# Editing a nanobody against a Flavobacteriaceae DUF1508 protein

The target, a DUF1508 domain-containing protein from Flavobacteriaceae, is modelled with this sequence: MIEIITKNERNYQFFVKSHSGEVLFTSKIFDDKNEIQQNLKEFKYNTNERQIERKIMPNGKFQFQFQSTQGKILGTSNPYLSEAGMENGIKNFKEALQKA

The starting binder is a nanobody, numbered sequentially rather than by an antibody scheme: DVQLVESGGGLVNPGGSLRLSCAASGRTFSNYLMGWFRQAPGKEREFVVAISSDGTTADAVSLEGRFTISRDNAKNTVYLQINSLRPEDTAVYYCASEEDTSDFYKFLSGKADYWGQGTLVTVSS

The site spans target strand residues E3 to K7, Y12, F15, K17 and T26, loop residues N8, E9 and G21 to V23, and helical K33. Initially, binder CDR2 and framework V61 form backbone hydrogen bonds with target I4, T6 and N8, while CDR3 reaches I5, F15, K17, E22, V23 and nearby N78. Every structure and every judgement of binding here is computed, not measured.

## 1. CDR2 position 57

T to Y at position 57 is expected to give a much weaker binder. Binder T57 hydrogen-bonds to target N8 through both backbone and side chain. The tyrosine design has no reliable pose; its ring may be too bulky beside this loop.

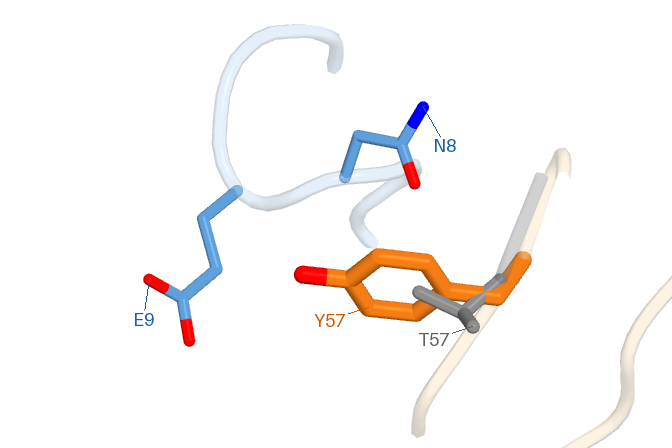
T to Y at position 57 near target N8 and E9, laid onto the earlier pose, with the old side chain gray, the new one orange and target residues blue. Here and below, any dashes link polar atoms that lie close in one sampled model; the text follows the consensus of the predictions, so the two can differ.

## 2. Positions 57 and 105

T to I at position 57, with Y to L at position 105, is expected to hurt greatly. The edits remove the hydroxyl that bonds to target N8 and the CDR3 ring lying against target V23 and N78. The resulting pose is uncertain, and neither edit can be blamed alone.

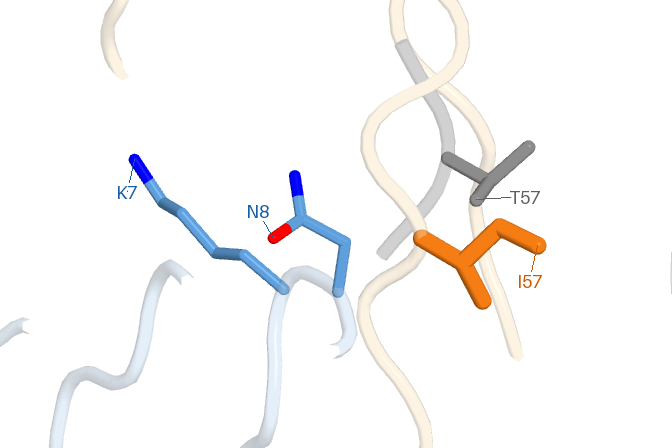
T to I at position 57, with target K7 and N8.

## 3. CDR2 position 56

With T to I at position 56, the nanobody is expected to be a weaker binder. T56 only grazes target K7 and N8, and the new design cannot be placed reliably. These polar neighbours may suit a hydroxyl better than a hydrocarbon.

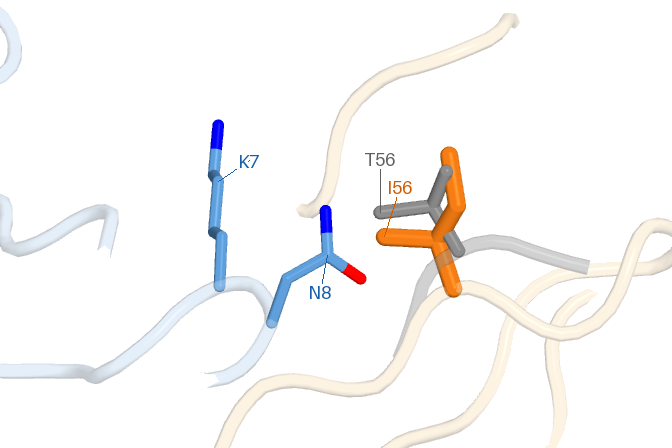
T to I at position 56, with target K7 and N8.

## 4. CDR3 positions 104 and 105

F to R at position 104 and Y to K at position 105 are together expected to hurt. The original rings cover target I5 and V23, respectively. No dependable pose emerges, but charged replacements are plausibly poor partners for these nonpolar residues.

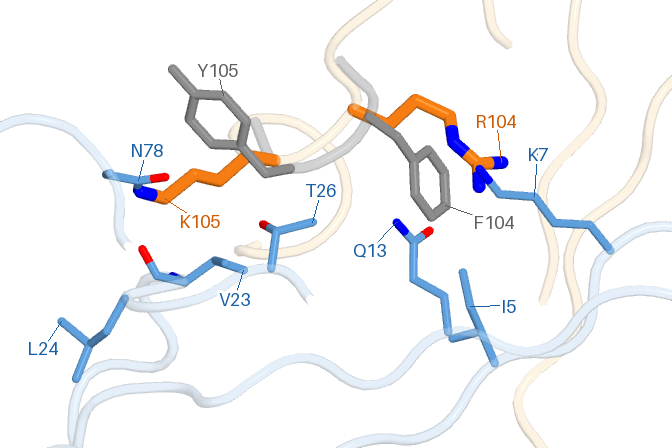
F to R at position 104 and Y to K at position 105, laid onto the earlier pose, near target I5, K7, V23 and N78.

## 5. CDR2 position 58

A to Y at position 58 is expected to make a much stronger binder. Alanine scarcely reaches target I5, T6 and K7, whereas tyrosine rests against I5 and K7, probably filling space beside their hydrocarbon portions. Binder T56 and D59 also settle against target N8 and T6, respectively. This design becomes the running best.

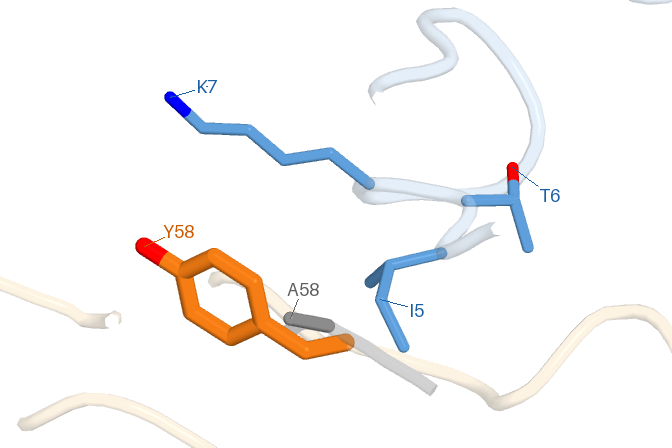
A to Y at position 58, with target I5, T6 and K7.

## 6. CDR2 positions 55 and 57

G to T at position 55, with T to I at position 57, is expected to leave binding about the same. Position 55 still only brushes target N8. Binder I57 loses the side-chain hydrogen bond to N8 but keeps the backbone bonds, and T56 loosens from N8. The hydroxyl at 57 thus appears dispensable here. Neither edit is retained.

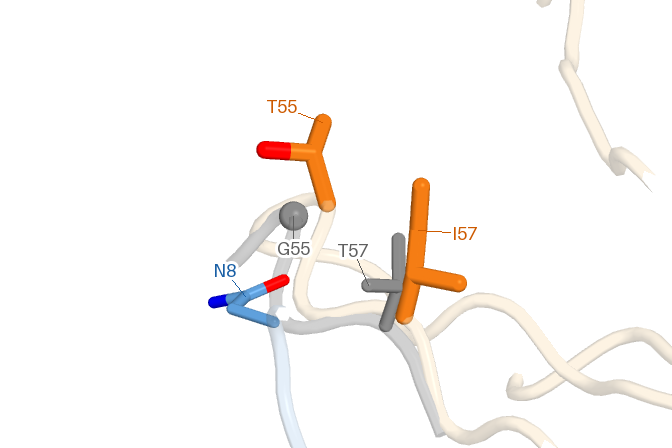
G to T at position 55 and T to I at position 57, with target N8.

## 7. CDR3 positions 108 and 109

L to R at position 108, paired with S to D at position 109, is expected to hurt badly. Binder L108 nestles among target E3, I5, F15 and V23, while S109 hydrogen-bonds to the V23 backbone. The new pose is unresolved. Arginine brings charge to a largely nonpolar patch, and aspartate could repel target E22; either might contribute.

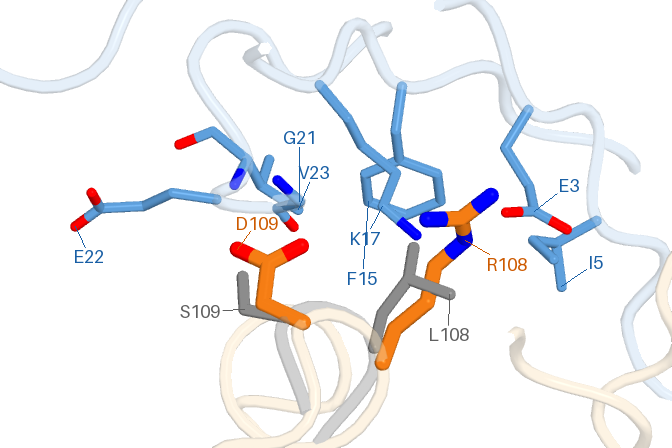
L to R at position 108 and S to D at position 109, laid onto the earlier pose, near target I5, F15, E22 and V23.

## 8. CDR2 positions 58 and 59

Combining Y to Q at position 58 with D to H at position 59 is expected to yield a far weaker binder. The old residues contact target I5, T6 and K7; their replacements have no trustworthy placement. Losing the ring is a plausible cause, although histidine's share is unknown.

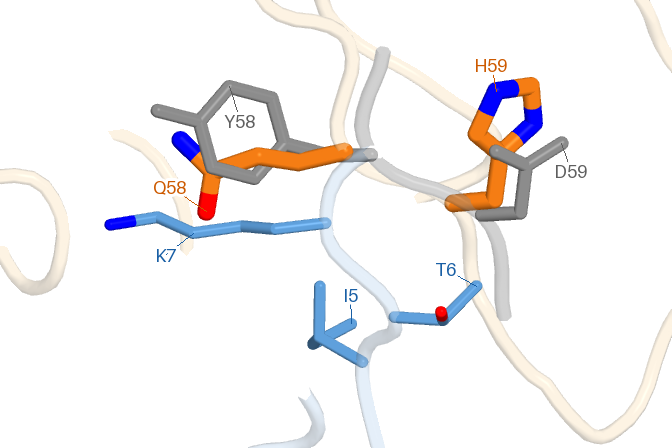
Y to Q at position 58 and D to H at position 59, with target I5, T6 and K7.

## 9. CDR3 position 105

Y to P at position 105 is expected to hurt severely. Tyrosine touches target V23, but proline makes no lasting contact. Binder F104 also leaves target I5, and L108 leaves E3 and V23, suggesting that in this design proline unsettles the surrounding loop.

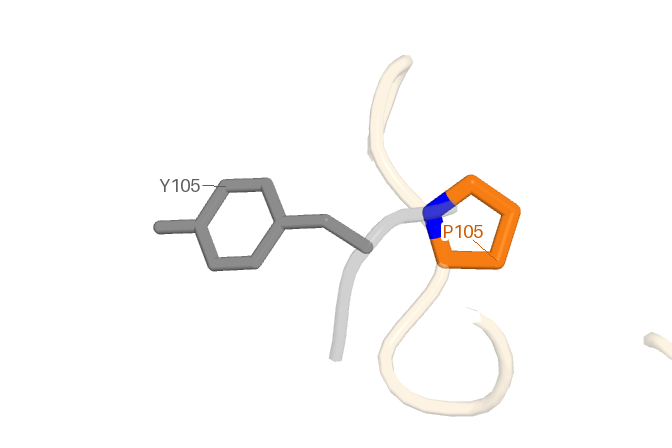
Y to P at position 105, with the old binder laid onto the new pose and no target residue close enough to draw.

## 10. CDR2 position 58

After Y to L at position 58, the design is expected to be a weaker binder. Leucine still meets target I5 and K7, but binder F104 shifts from I5 to K7, T56 loses N8, and L108 loses E3. The broader tyrosine may better support the neighbouring contacts.

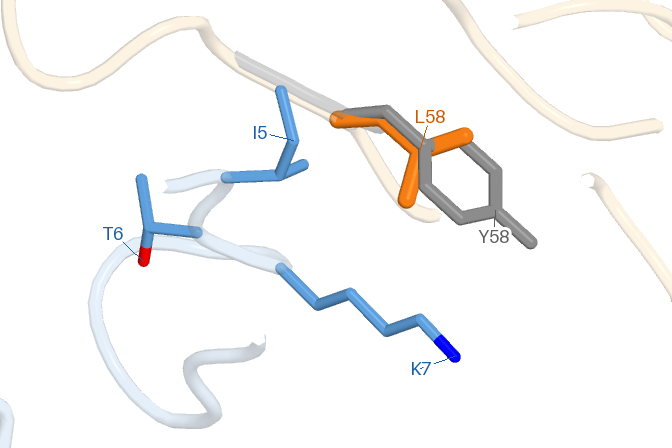
Y to L at position 58, with target I5, T6 and K7.

## 11. CDR3 position 109

S to G at position 109 is expected to make little difference. The hydrogen bond to the target V23 backbone disappears, and glycine merely skims G21 and V23, while binder Y105 gains contact with target F15. The serine bond seems inessential, and the running best stands.

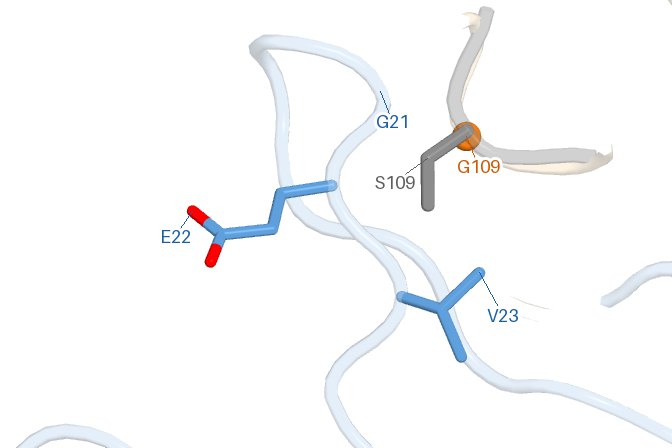
S to G at position 109, with target G21, E22 and V23.

## 12. CDR3 position 108

L to P at position 108 is expected to produce a much weaker binder. Leucine spans target E3, I5, F15 and V23, whereas the proline design lacks a credible pose. Proline probably reaches less of this patch and may distort the loop.

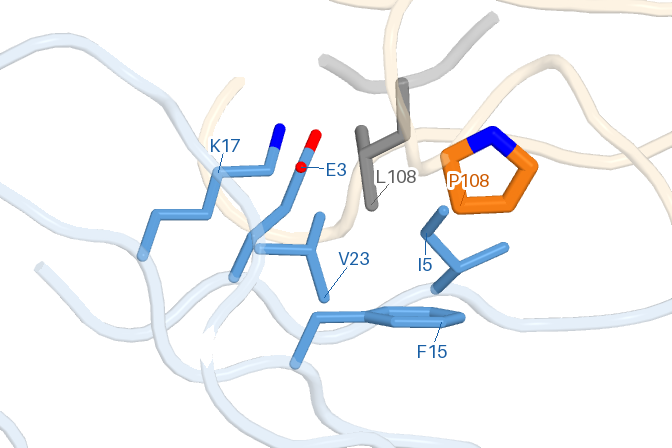
L to P at position 108, with target E3, I5, F15, K17 and V23.

## 13. CDR3 position 108

The edit L to E at position 108 is expected to hurt substantially. No reliable pose is found. In leucine's place, a carboxylate would face nonpolar target I5, F15 and V23 and might also repel E3.

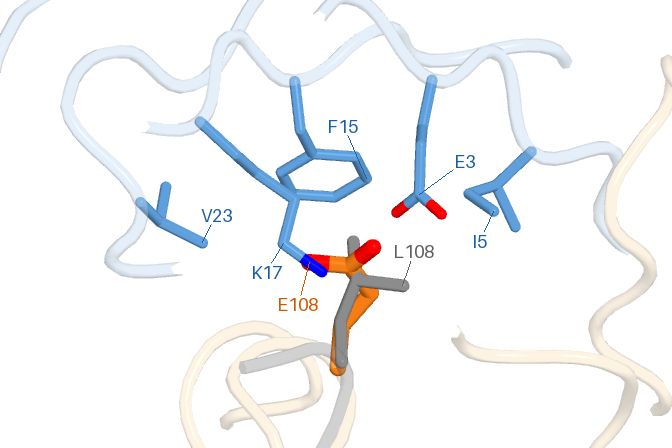
L to E at position 108, with target E3, I5, F15, K17 and V23.

## 14. CDR3 position 109

With S to R at position 109, the design is expected to be a weaker binder. Arginine leans on target V23 instead of hydrogen-bonding to its backbone, and binder L108 loses E3 and V23. Since glycine tolerates losing that bond, disturbance of L108 is the likelier explanation.

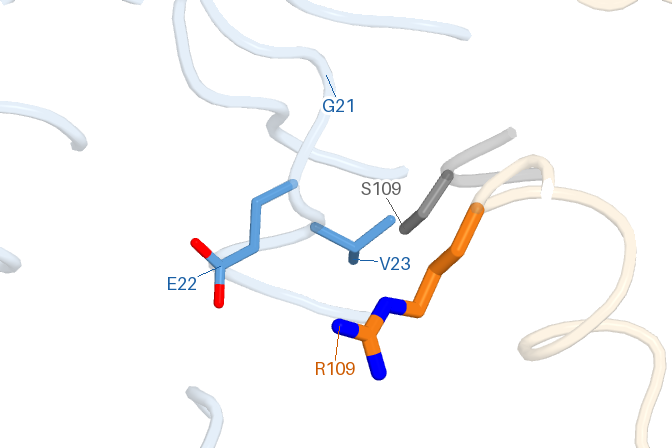
S to R at position 109, with target G21, E22 and V23.

## 15. CDR3 position 108

L to K at position 108 is expected to make a far weaker binder. Leucine's contacts with target I5, F15 and V23 give way to an uncertain pose. Although target E3 is nearby, positive charge fares poorly just as negative charge does, suggesting that the patch needs nonpolar cover.

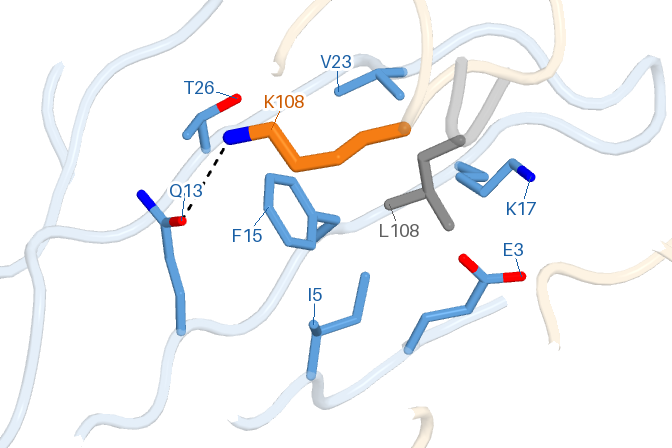
L to K at position 108, with target E3, I5, F15, K17 and V23.

## 16. CDR2 position 59

D to Q at position 59 is expected to help. Glutamine keeps aspartate's contacts with target T6, including the backbone hydrogen bond, and also touches and hydrogen-bonds to E9, although binder T56 loosens from N8. A longer, neutral amide probably suits this acidic neighbour better. The edit joins Y58 in the running best.

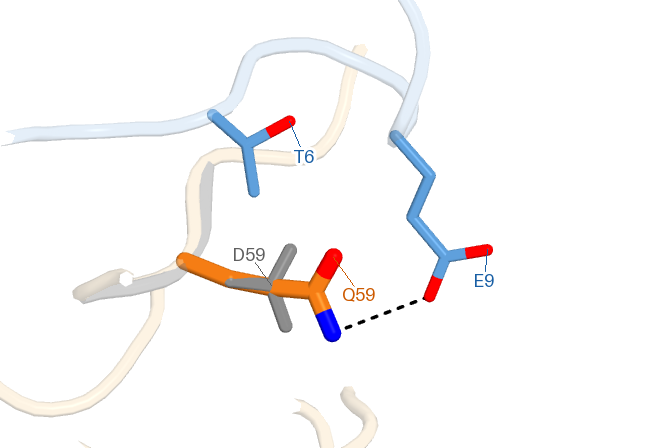
D to Q at position 59, with target T6 and E9.

## 17. CDR2 position 55

G to Y at position 55 is expected to leave binding essentially unchanged. Like glycine, tyrosine hardly meets target N8, so its extra bulk apparently finds no partner. It is not carried forward.

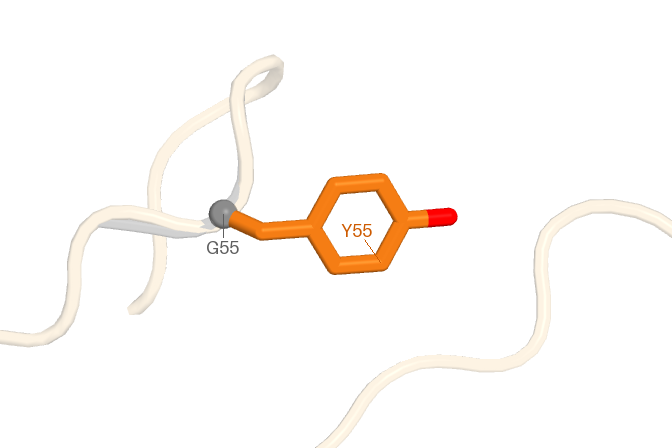
G to Y at position 55, with no target residue close enough to draw.

## 18. CDR3 positions 108 and 109

L to Y at position 108 and S to L at position 109 are together expected to have little effect. Binder Y108 still covers target I5, F15 and V23, trading the K17 contacts that leucine makes in the running best for a hydrogen bond to E3. Binder L109 rests on V23 without serine's bond.

Elsewhere, binder T56 regains N8, but Q59 loosens from T6 and E9, V61 leaves I5, and framework E46 approaches the like-charged target E3. Gains and losses may cancel, and the pair is not kept.

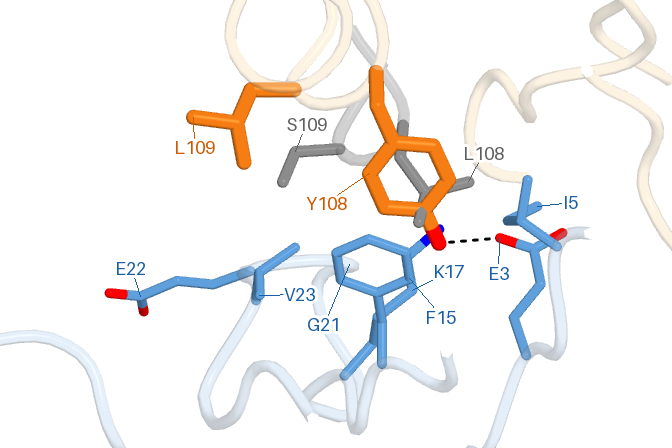
L to Y at position 108 and S to L at position 109, with target E3, I5, F15, K17 and V23.

## 19. CDR3 positions 105 and 110

Y to P at position 105, with G to Q at position 110, is expected to give a stronger binder. Proline keeps tyrosine's contact with target V23 but not F15, and position 110 has no persistent target contact before or after. Binder T56 regains N8, while Q59 loses its E9 interactions and its close fit against T6.

These contacts do not explain the gain. Proline fares very differently in design 9, but that design lacks both Q59 and Q110, so no single residue can take the credit. Both edits enter the running best.

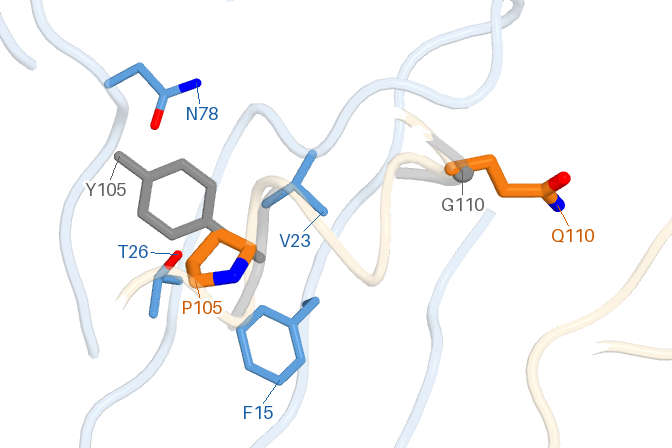
Y to P at position 105 and G to Q at position 110, with target F15, V23, T26 and N78.

## What this target wants from a binder

Design 19, carrying Y58, Q59, P105 and Q110, is the best overall. Its interface is confidently modelled, and it is expected to be a much stronger binder than the start.

Its sequence is: DVQLVESGGGLVNPGGSLRLSCAASGRTFSNYLMGWFRQAPGKEREFVVAISSDGTTYQAVSLEGRFTISRDNAKNTVYLQINSLRPEDTAVYYCASEEDTSDFPKFLSQKADYWGQGTLVTVSS

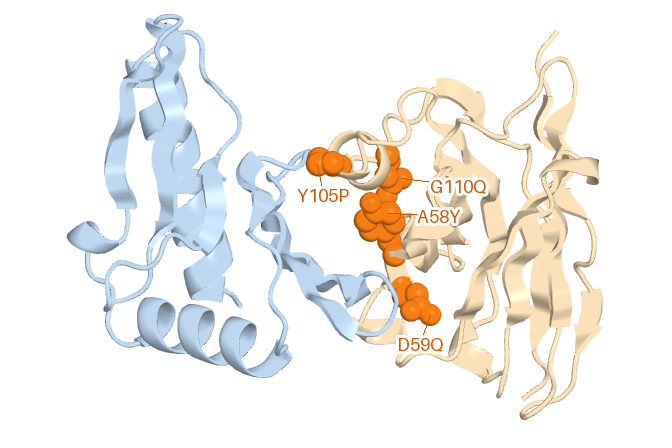
The whole final complex, with the target pale blue, the binder pale orange and side chains that differ from the start as orange spheres.

The predictions favor backbone pairing of binder positions 57, 59 and 61 with target N8, T6 and I4, respectively. Alongside this pairing, they favor tyrosine at 58 against target I5 and K7, the clearest single gain. Glutamine is preferred to aspartate at 59, though its bond to E9 does not persist. Threonine is the safer choice at 56 and 57, while 55 appears permissive.

Target I5, F15 and V23 call for nonpolar cover from binder F104 and a large uncharged residue at 108: leucine, or tyrosine when tested with L109. Proline at 105 is supported only alongside Q59 and Q110. Binder F47 against I5, V61 against I4 and Y12, and the K111 salt bridge to E22 appear in both the starting and final models, but these residues are never varied.

The predictions disfavor charge or proline at 108, arginine at 109, paired positive charges at 104 and 105, and smaller replacements for Y58. In the starting design, they also argue against isoleucine at 56 and tyrosine at 57.